The target is a probable phosphoglycerate mutase from Hyphomicrobiales, possibly one domain of it.

Target sequence: MSWQASPLARTRDTMILARAELGLPAEGVVFDERLKEFTFGRWEGKTWPEVCAEDPVGAKERDRDKWGFRPPGGESYADLALRLQPWLEAQQRPAVVASHGGVARALMHLIGGLVVERAPNADIWQGRVLVFAAGRFDWI

Starting nanobody, numbered sequentially along the chain: QVQLVESGGGLVQAGGSLRLSCAASGSISRILDMGWYRQAPGKQRELVAAITFLGRTNYADSVKGRFTLSRDNAKNTVYLQMNSLKPEDTAVYYCNVLTSTRYWGQGTQVTVSS

Predicted complex (target, then binder):
């Protein structure tokens, strides 16, 4: 079993706490930059109403193409999926991963086959575990 | 820069079969998925079938059980086997390749006569 996490503090702390509940040491987790959430560029730190007021053209373009749209200076879901591809190709055994909602949605496409028109709107459930197996995904 | 070459369209009688082919060439980085969309006159372009780089396929409900999408990774080519064709399948079929950008073929006409 491989244990991996996004290097951000929240996901690192989540992984450490999860392993402690299982009686496992904090060591033995691989941190991988490719598991980080996509960046929002100039939209970082803004609420959706603030984005709509300040960049109405960008907001409209995002609604038209949530998968392919890039916030100014940021990443799209497509960019995120592309950096996840080599990470996926490198996996040789089952992995437990602490990461982010955008990564989960990209993997719903890459592993689960959910179409790119739907994946950016997939529900992300806090406190549940997203499981990918046999080309499908489920929450438990 | 990705170039898409579609082939295999044409005229066929209802109940017949066609096999579409789409080869991707050029400066191909990583491909997220490949597949086919179609557009009939007066209708919106709709997904027919797509396959991800891990081999996961998705089909429109209207073609499930009749169409089969396959991929030759060595040739960056997808094939759409269309069986039990119906007049409702008449459309222009567009190859689609998704990388950081979505690429479209020029389209190939499929006409199913009764």
């Amino acid at each position: 079993m491989s244990w991996q996490a996004s290097p951000l503090a929240r996901t690192r702390d989540t992984m450490i706490l999860a392993r402690a509940e299982l009686g496992l040491p904090a060591e033995g987790v691989v941190f991988d930059e490719r598991l980080k959430e996509f960046t929002f560029g100039r939209w970082e730190g803004k609420t959706w109403p603030e984005v709509c007021a300040e960049d109405p053209v960008g907001a409209k373009e995002r609604d038209r193409d949530k998968w392919g749209f890039r916030p100014p200076g940021g990443e799209s879901y497509a960019d995120l999926a592309l950096r996840l591809q080599p990470w996926l190709e490198a996996q040789q055994r089952p992995a437990v991963v602490a990461s982010h909602g955008g990564v989960a949605r990209a993997l719903m496409h890459l592993i689960g086959g959910l179409v790119v028109e739907r994946a950016p709107n997939a529900d992300i459930w806090q406190g549940r575990v997203l499981v990918f197996a046999a080309g499908r995904f489920d929450w438990i | 820069q990705v170039q898409l070459v579609e082939s295999g369209g044409g005229l066929v009688q209802a109940g017949g079969s066609l096999r579409l082919s789409c080869a991707a060439s050029g400066s191909i980085s990583r491909i997220l998925d490949m597949g086919w969309y179609r557009q009939a006159p007066g209708k919106q372009r709709e997904l027919v079938a797509a396959i991800t780089f891990l081999g996961r396929t998705n089909y429109a409900d209207s073609v499930k059980g009749r169409f089969t999408l396959s991929r030759d990774n060595a040739k960056n080519t997808v094939y759409l086997q269309m069986n039990s064709l119906k007049p409702e399948d008449t459309a222009v079929y567009y190859c689609n390749v998704l990388t950081s950008t979505r690429y479209w073929g020029q389209g190939t006409q499929v006409t199913v006569s009764s």

All structures and binding outcomes here are predicted by computation, and none is measured in an assay.

The first design, Asp33Gln+Leu98Ile, is superior to the starting nanobody by the score. In CDR1, Asp33 hydrogen-bonds to and rests against target His109, whereas Gln33 lies against target Val115 and Val116 and hydrogen-bonds to the Val116 backbone and to Glu117. In CDR3, position 98 moves from target Trp67 to Val116. Binder Leu32 picks up Trp67 and a backbone hydrogen bond to His109, while binder Ile31 and Thr52 each lose a hydrogen bond. A neutral amide plausibly suits the surroundings of Glu117 better than an acid, but neither substitution can be credited alone. Both enter the running best.

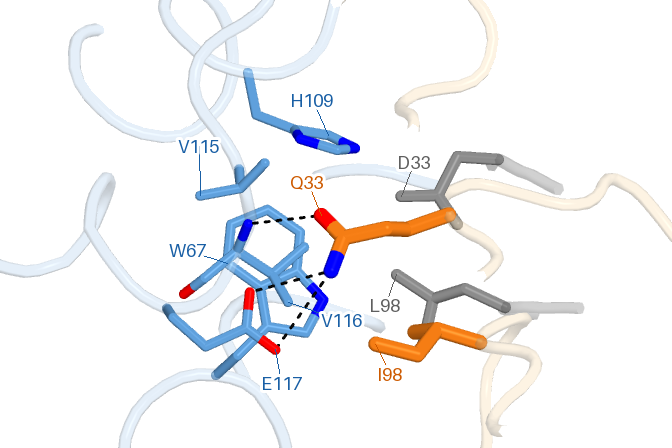
Asp33Gln+Leu98Ile with target Trp67, His109, Val115, Val116 and Glu117, showing old side chains in gray, new ones in orange and target residues in blue. Each close-up shows one of several predicted models, with close polar atoms joined by dashes; a bond that most other predictions lack is treated as absent in the text.

With Arg30Asp+Asn58Val, predicted affinity decreases sharply, and no reliable binding pose emerges. In the running best, Arg30 of CDR1 lies along target Leu82 and Gln85 and forms a salt bridge with Glu89, while Asn58 of CDR2 touches target Val115. Aspartate could be repelled by Glu89, though the valine may also contribute to the loss.

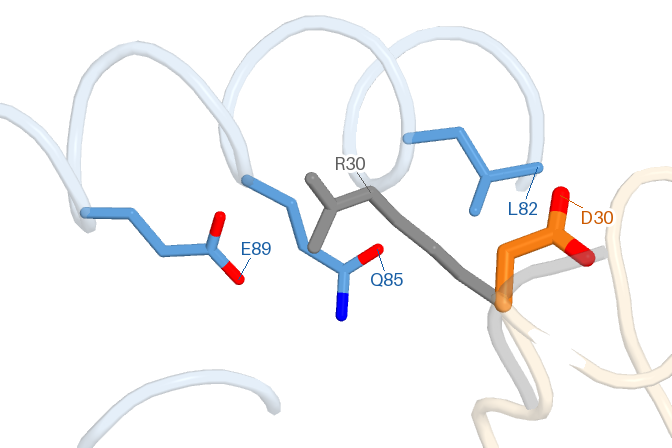
Arg30Asp, overlaid on the earlier design's pose, with target Leu82, Gln85 and Glu89.

Arg56Lys leaves predicted affinity essentially unchanged, and the running best stands. Both CDR2 side chains hydrogen-bond to the backbone of target Gly112 and Gly135 and sit against Gly113. Lysine avoids arginine's close approach to the like-charged target Arg136, with no evident benefit.

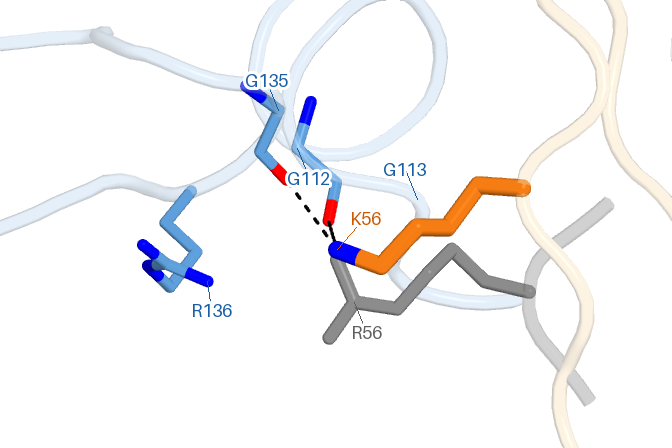
Arg56Lys with target Gly112, Gly113, Gly135 and Arg136.

Gln33Glu+Ile98Leu is predicted to destabilize the complex severely. The model no longer places the binder with confidence, so nothing can be said of what replaces the contacts of Gln33 and Ile98 with the target's Val115–Glu117 loop. Glutamate would put a negative charge beside Glu117 and cannot donate the amide's hydrogen bonds. That is a plausible cause, although the return to Leu98 is not tested separately.

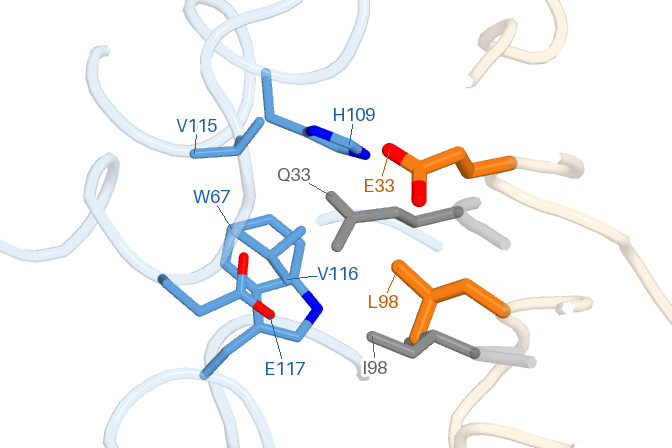
Gln33Glu+Ile98Leu with target Trp67, His109, Val115, Val116 and Glu117.

Ser100Leu is far inferior by the score and yields no dependable pose. Ser100, in CDR3, only grazes target Arg70, Ala78 and Leu82. Such light contact need not mean spare room, and the bulkier leucine may not fit.

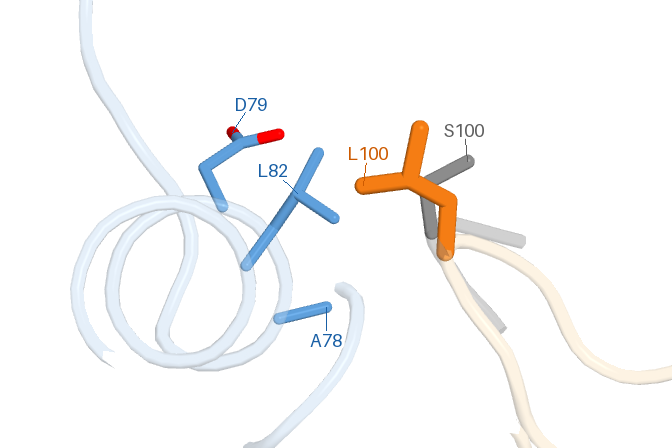
Ser100Leu with target Ala78, Asp79 and Leu82.

Predicted affinity decreases steeply for Gln33Ala, with the binder's position left uncertain. A methyl group can neither span target Val115 and Val116 as glutamine does nor hydrogen-bond to the Val116 backbone and Glu117. This single substitution suggests that the running best depends heavily on the Gln33 side chain.

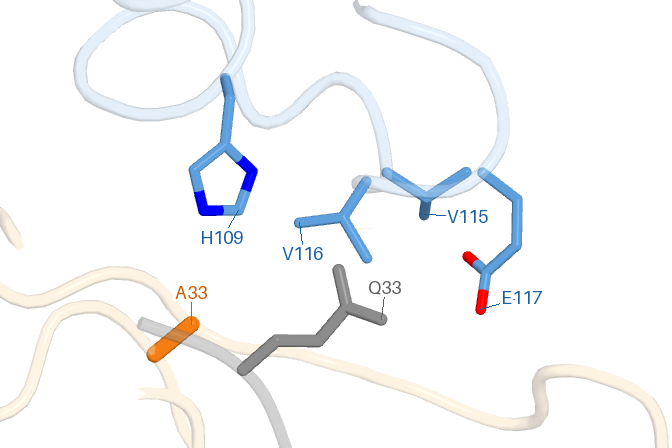
Gln33Ala with target His109, Val115, Val116 and Glu117.

Phe53Tyr is predicted to stabilize the complex and is carried forward. In CDR2, Phe53 rests on target Leu110. Tyrosine keeps that contact, adds one with Gln85 and hydrogen-bonds to Glu89. The hydroxyl appears to suit a site where a hydrophobic patch borders an acidic side chain.

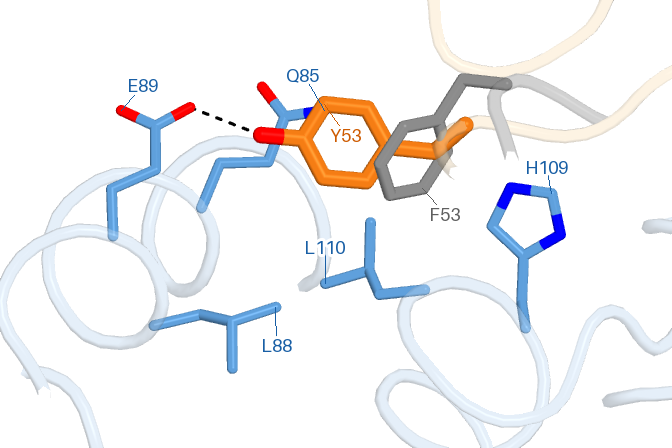
Phe53Tyr with target Gln85, Leu88, Glu89, His109 and Leu110.

For Met34Arg, predicted affinity increases, and the design becomes the running best. Neither side chain at this CDR1 position makes a persistent contact with the target, so the contacts do not explain the gain.

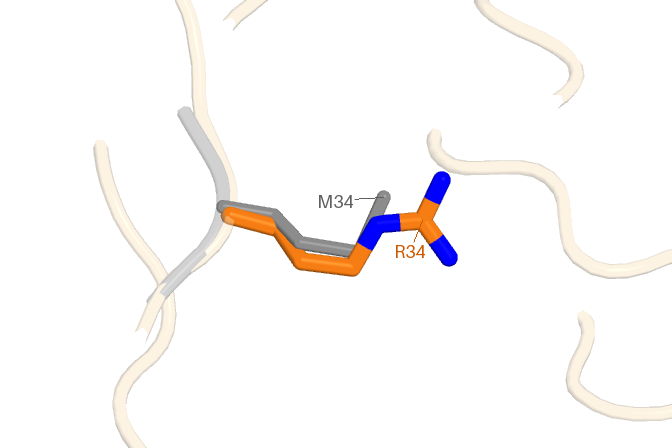
Met34Arg, with no target residue close enough to be drawn.

Thr101Ser is level with the running best by the score and is not retained. Neither residue at this CDR3 position consistently touches the target, which fits the negligible effect of removing a methyl group.

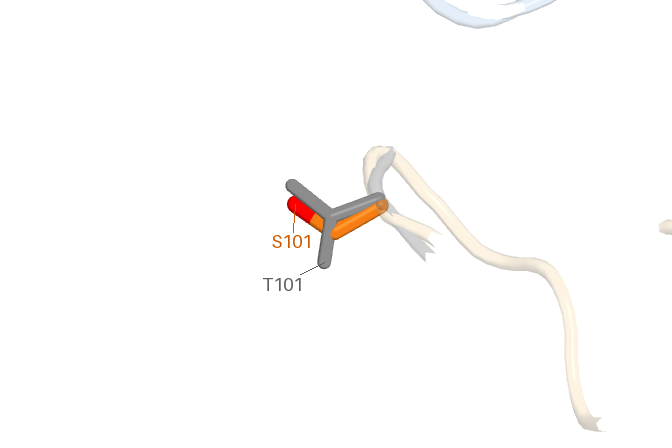
Thr101Ser, with no target residue close enough to be drawn.

Leu32Tyr brings a large decrease in predicted affinity. Leu32, in CDR1, nestles among target Trp67, Ala78, Ala81 and Leu82. Tyrosine keeps only Ala81 of these and touches Leu110 instead, although the backbone hydrogen bond to His109 survives. Elsewhere, binder Ser100 loses its backbone hydrogen bond to target Arg70, and binder Leu54 gains contact with Ile111. The long, rigid ring probably fits this hydrophobic pocket less well than leucine.

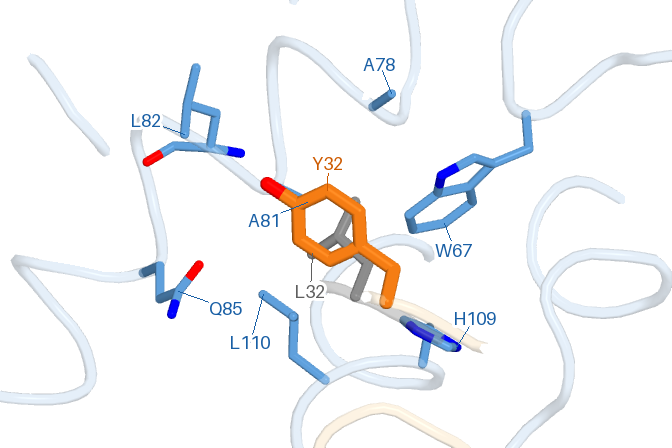
Leu32Tyr with target Trp67, Ala78, Ala81, Leu82, Gln85, His109 and Leu110.

Gln33Ala, now in the background containing Tyr53 and Arg34, is again predicted to destabilize the complex greatly, and no pose is well defined. Here Gln33 contacts target Val115 and Val116 and hydrogen-bonds to the Val116 backbone, without the earlier bond to Glu117. Its value therefore seems to lie largely in its fit against the valines and their main chain.

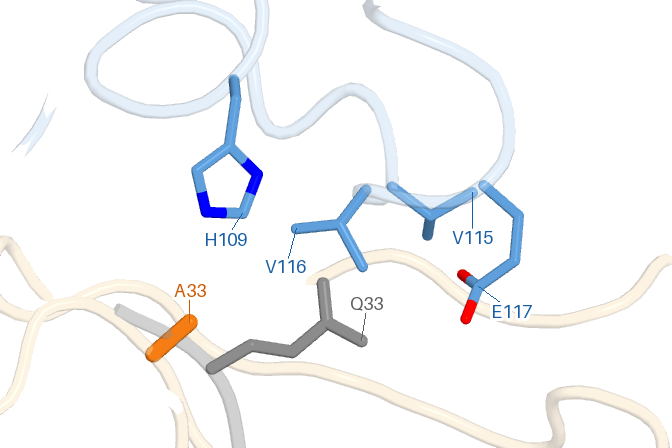
Gln33Ala with target His109, Val115, Val116 and Glu117.

Arg56Thr has no appreciable effect on predicted affinity and is not adopted. The shorter threonine stays against target Gly113 but gives up the hydrogen bonds to the Gly112 and Gly135 backbone. Meanwhile, binder Tyr53 gains contact with target Leu88, and binder Leu54 with Ile111. The lost bonds either contribute little or are offset by this packing.

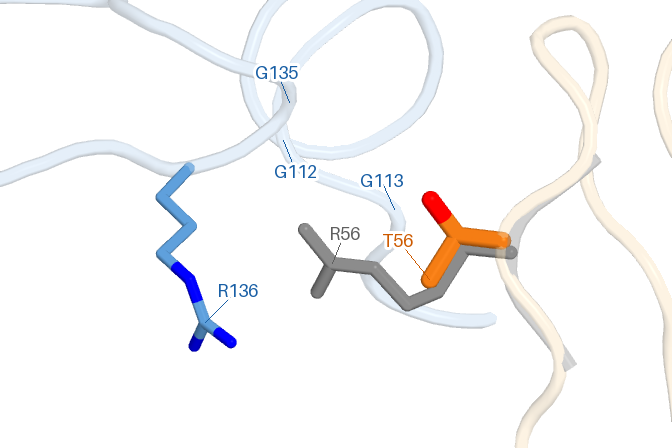
Arg56Thr with target Gly112, Gly113, Gly135 and Arg136.

By the score, Arg30Thr+Thr101Ser is comparable to the running best, which stays in place. Thr30 still touches target Leu82 but lacks arginine's packing and hydrogen bond with Gln85 and its salt bridge with Glu89. Position 101 remains free of stable contacts. In CDR2, Leu54 shifts from target Leu110 to Ile111 and Gly135, while Thr52 and Asn58 lose their contacts with Gly113. The salt bridge appears dispensable, so its removal alone is unlikely to explain the earlier result for Arg30Asp+Asn58Val.

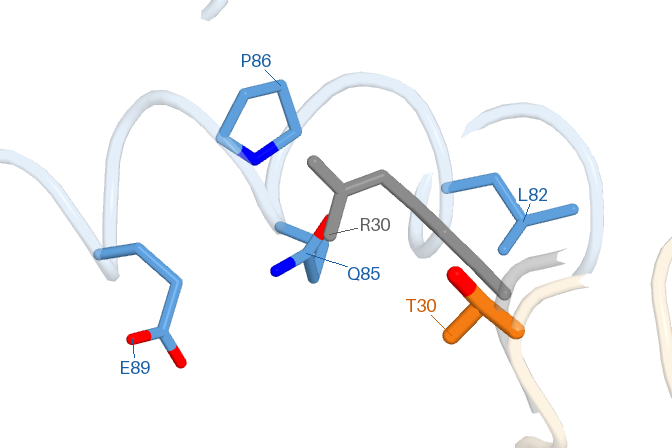
Arg30Thr with target Leu82, Gln85, Pro86 and Glu89.

Ala50Glu is predicted to destabilize the complex strongly. Ala50, in CDR2, just brushes target Val115, whereas glutamate lies against it. Binder Gln33 loses both Val115 and its hydrogen bond to the Val116 backbone, and binder Leu32 loses its bond to His109. New contacts from binder Ile31, Tyr53 and Leu54 do not compensate. A larger, charged residue beside the hydrophobic valine probably disturbs the fit of CDR1.

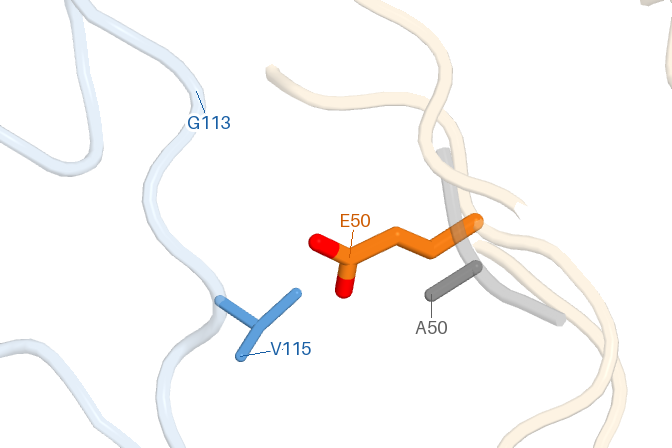
Ala50Glu with target Gly113 and Val115.

Predicted affinity holds steady with Arg102Lys, leaving the running best as it is. In CDR3, Arg102 forms salt bridges with target Asp65 and Glu117, while lysine keeps only the one with Asp65. Binder Arg56 also comes close to target Arg136. A positive charge paired with Asp65 seems sufficient here.

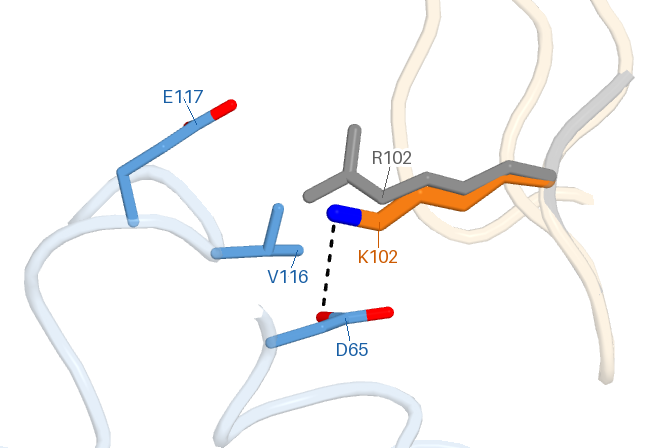
Arg102Lys with target Asp65, Val116 and Glu117.

Arg102Trp is inferior to the running best by the score. Tryptophan hydrogen-bonds to target Asp65 and lies against it and Val116, but forms neither salt bridge. Binder Arg30 and Ser100 lose hydrogen bonds to target Gln85 and Arg70, respectively, while binder Ile31 and Leu54 gain contacts. Together with the lysine result, this suggests that the acidic site prefers a positive charge to aromatic bulk.

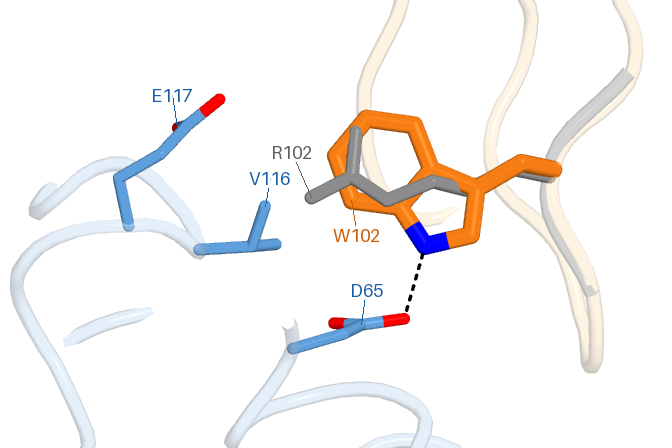
Arg102Trp with target Asp65, Val116 and Glu117.

The best design overall carries Asp33Gln+Met34Arg+Phe53Tyr+Leu98Ile. It is far superior to the starting nanobody by the score, and its interface is predicted with confidence.

Final sequence: QVQLVESGGGLVQAGGSLRLSCAASGSISRILQRGWYRQAPGKQRELVAAITYLGRTNYADSVKGRFTLSRDNAKNTVYLQMNSLKPEDTAVYYCNVITSTRYWGQGTQVTVSS

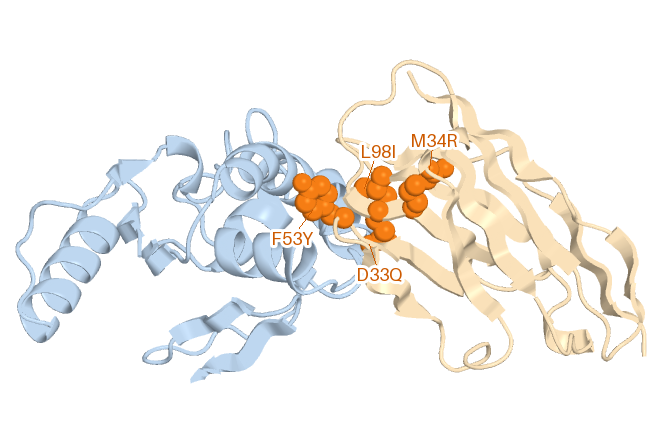
The final complex, with the target in pale blue, the binder in pale orange and side chains that differ from the start as orange spheres.

Against this target, the predictions favor a binder that grips the Val115–Glu117 loop and fills the nearby hydrophobic pocket. Binder position 33 is best served by glutamine, which covers the valines and hydrogen-bonds to the Val116 backbone. Ile98 accompanies it on Val116, though its separate contribution is unknown. The pocket of target Trp67, Ala78, Ala81 and Leu82 prefers leucine to tyrosine at binder position 32. Tyrosine is favored at position 53, between target Leu110 and Glu89, as is arginine or lysine at position 102, facing target Asp65. Arg34 helps for reasons the contacts do not reveal, and positions 30, 56 and 101 tolerate the small polar residues tried there.

The predictions disfavor alanine at binder position 33, tryptophan at 102, and replacing the small Ala50 and Ser100 with glutamate and leucine, respectively. They also caution against acidic residues at positions 30 and 33, near target Glu89 and Glu117, although that evidence comes only from paired substitutions.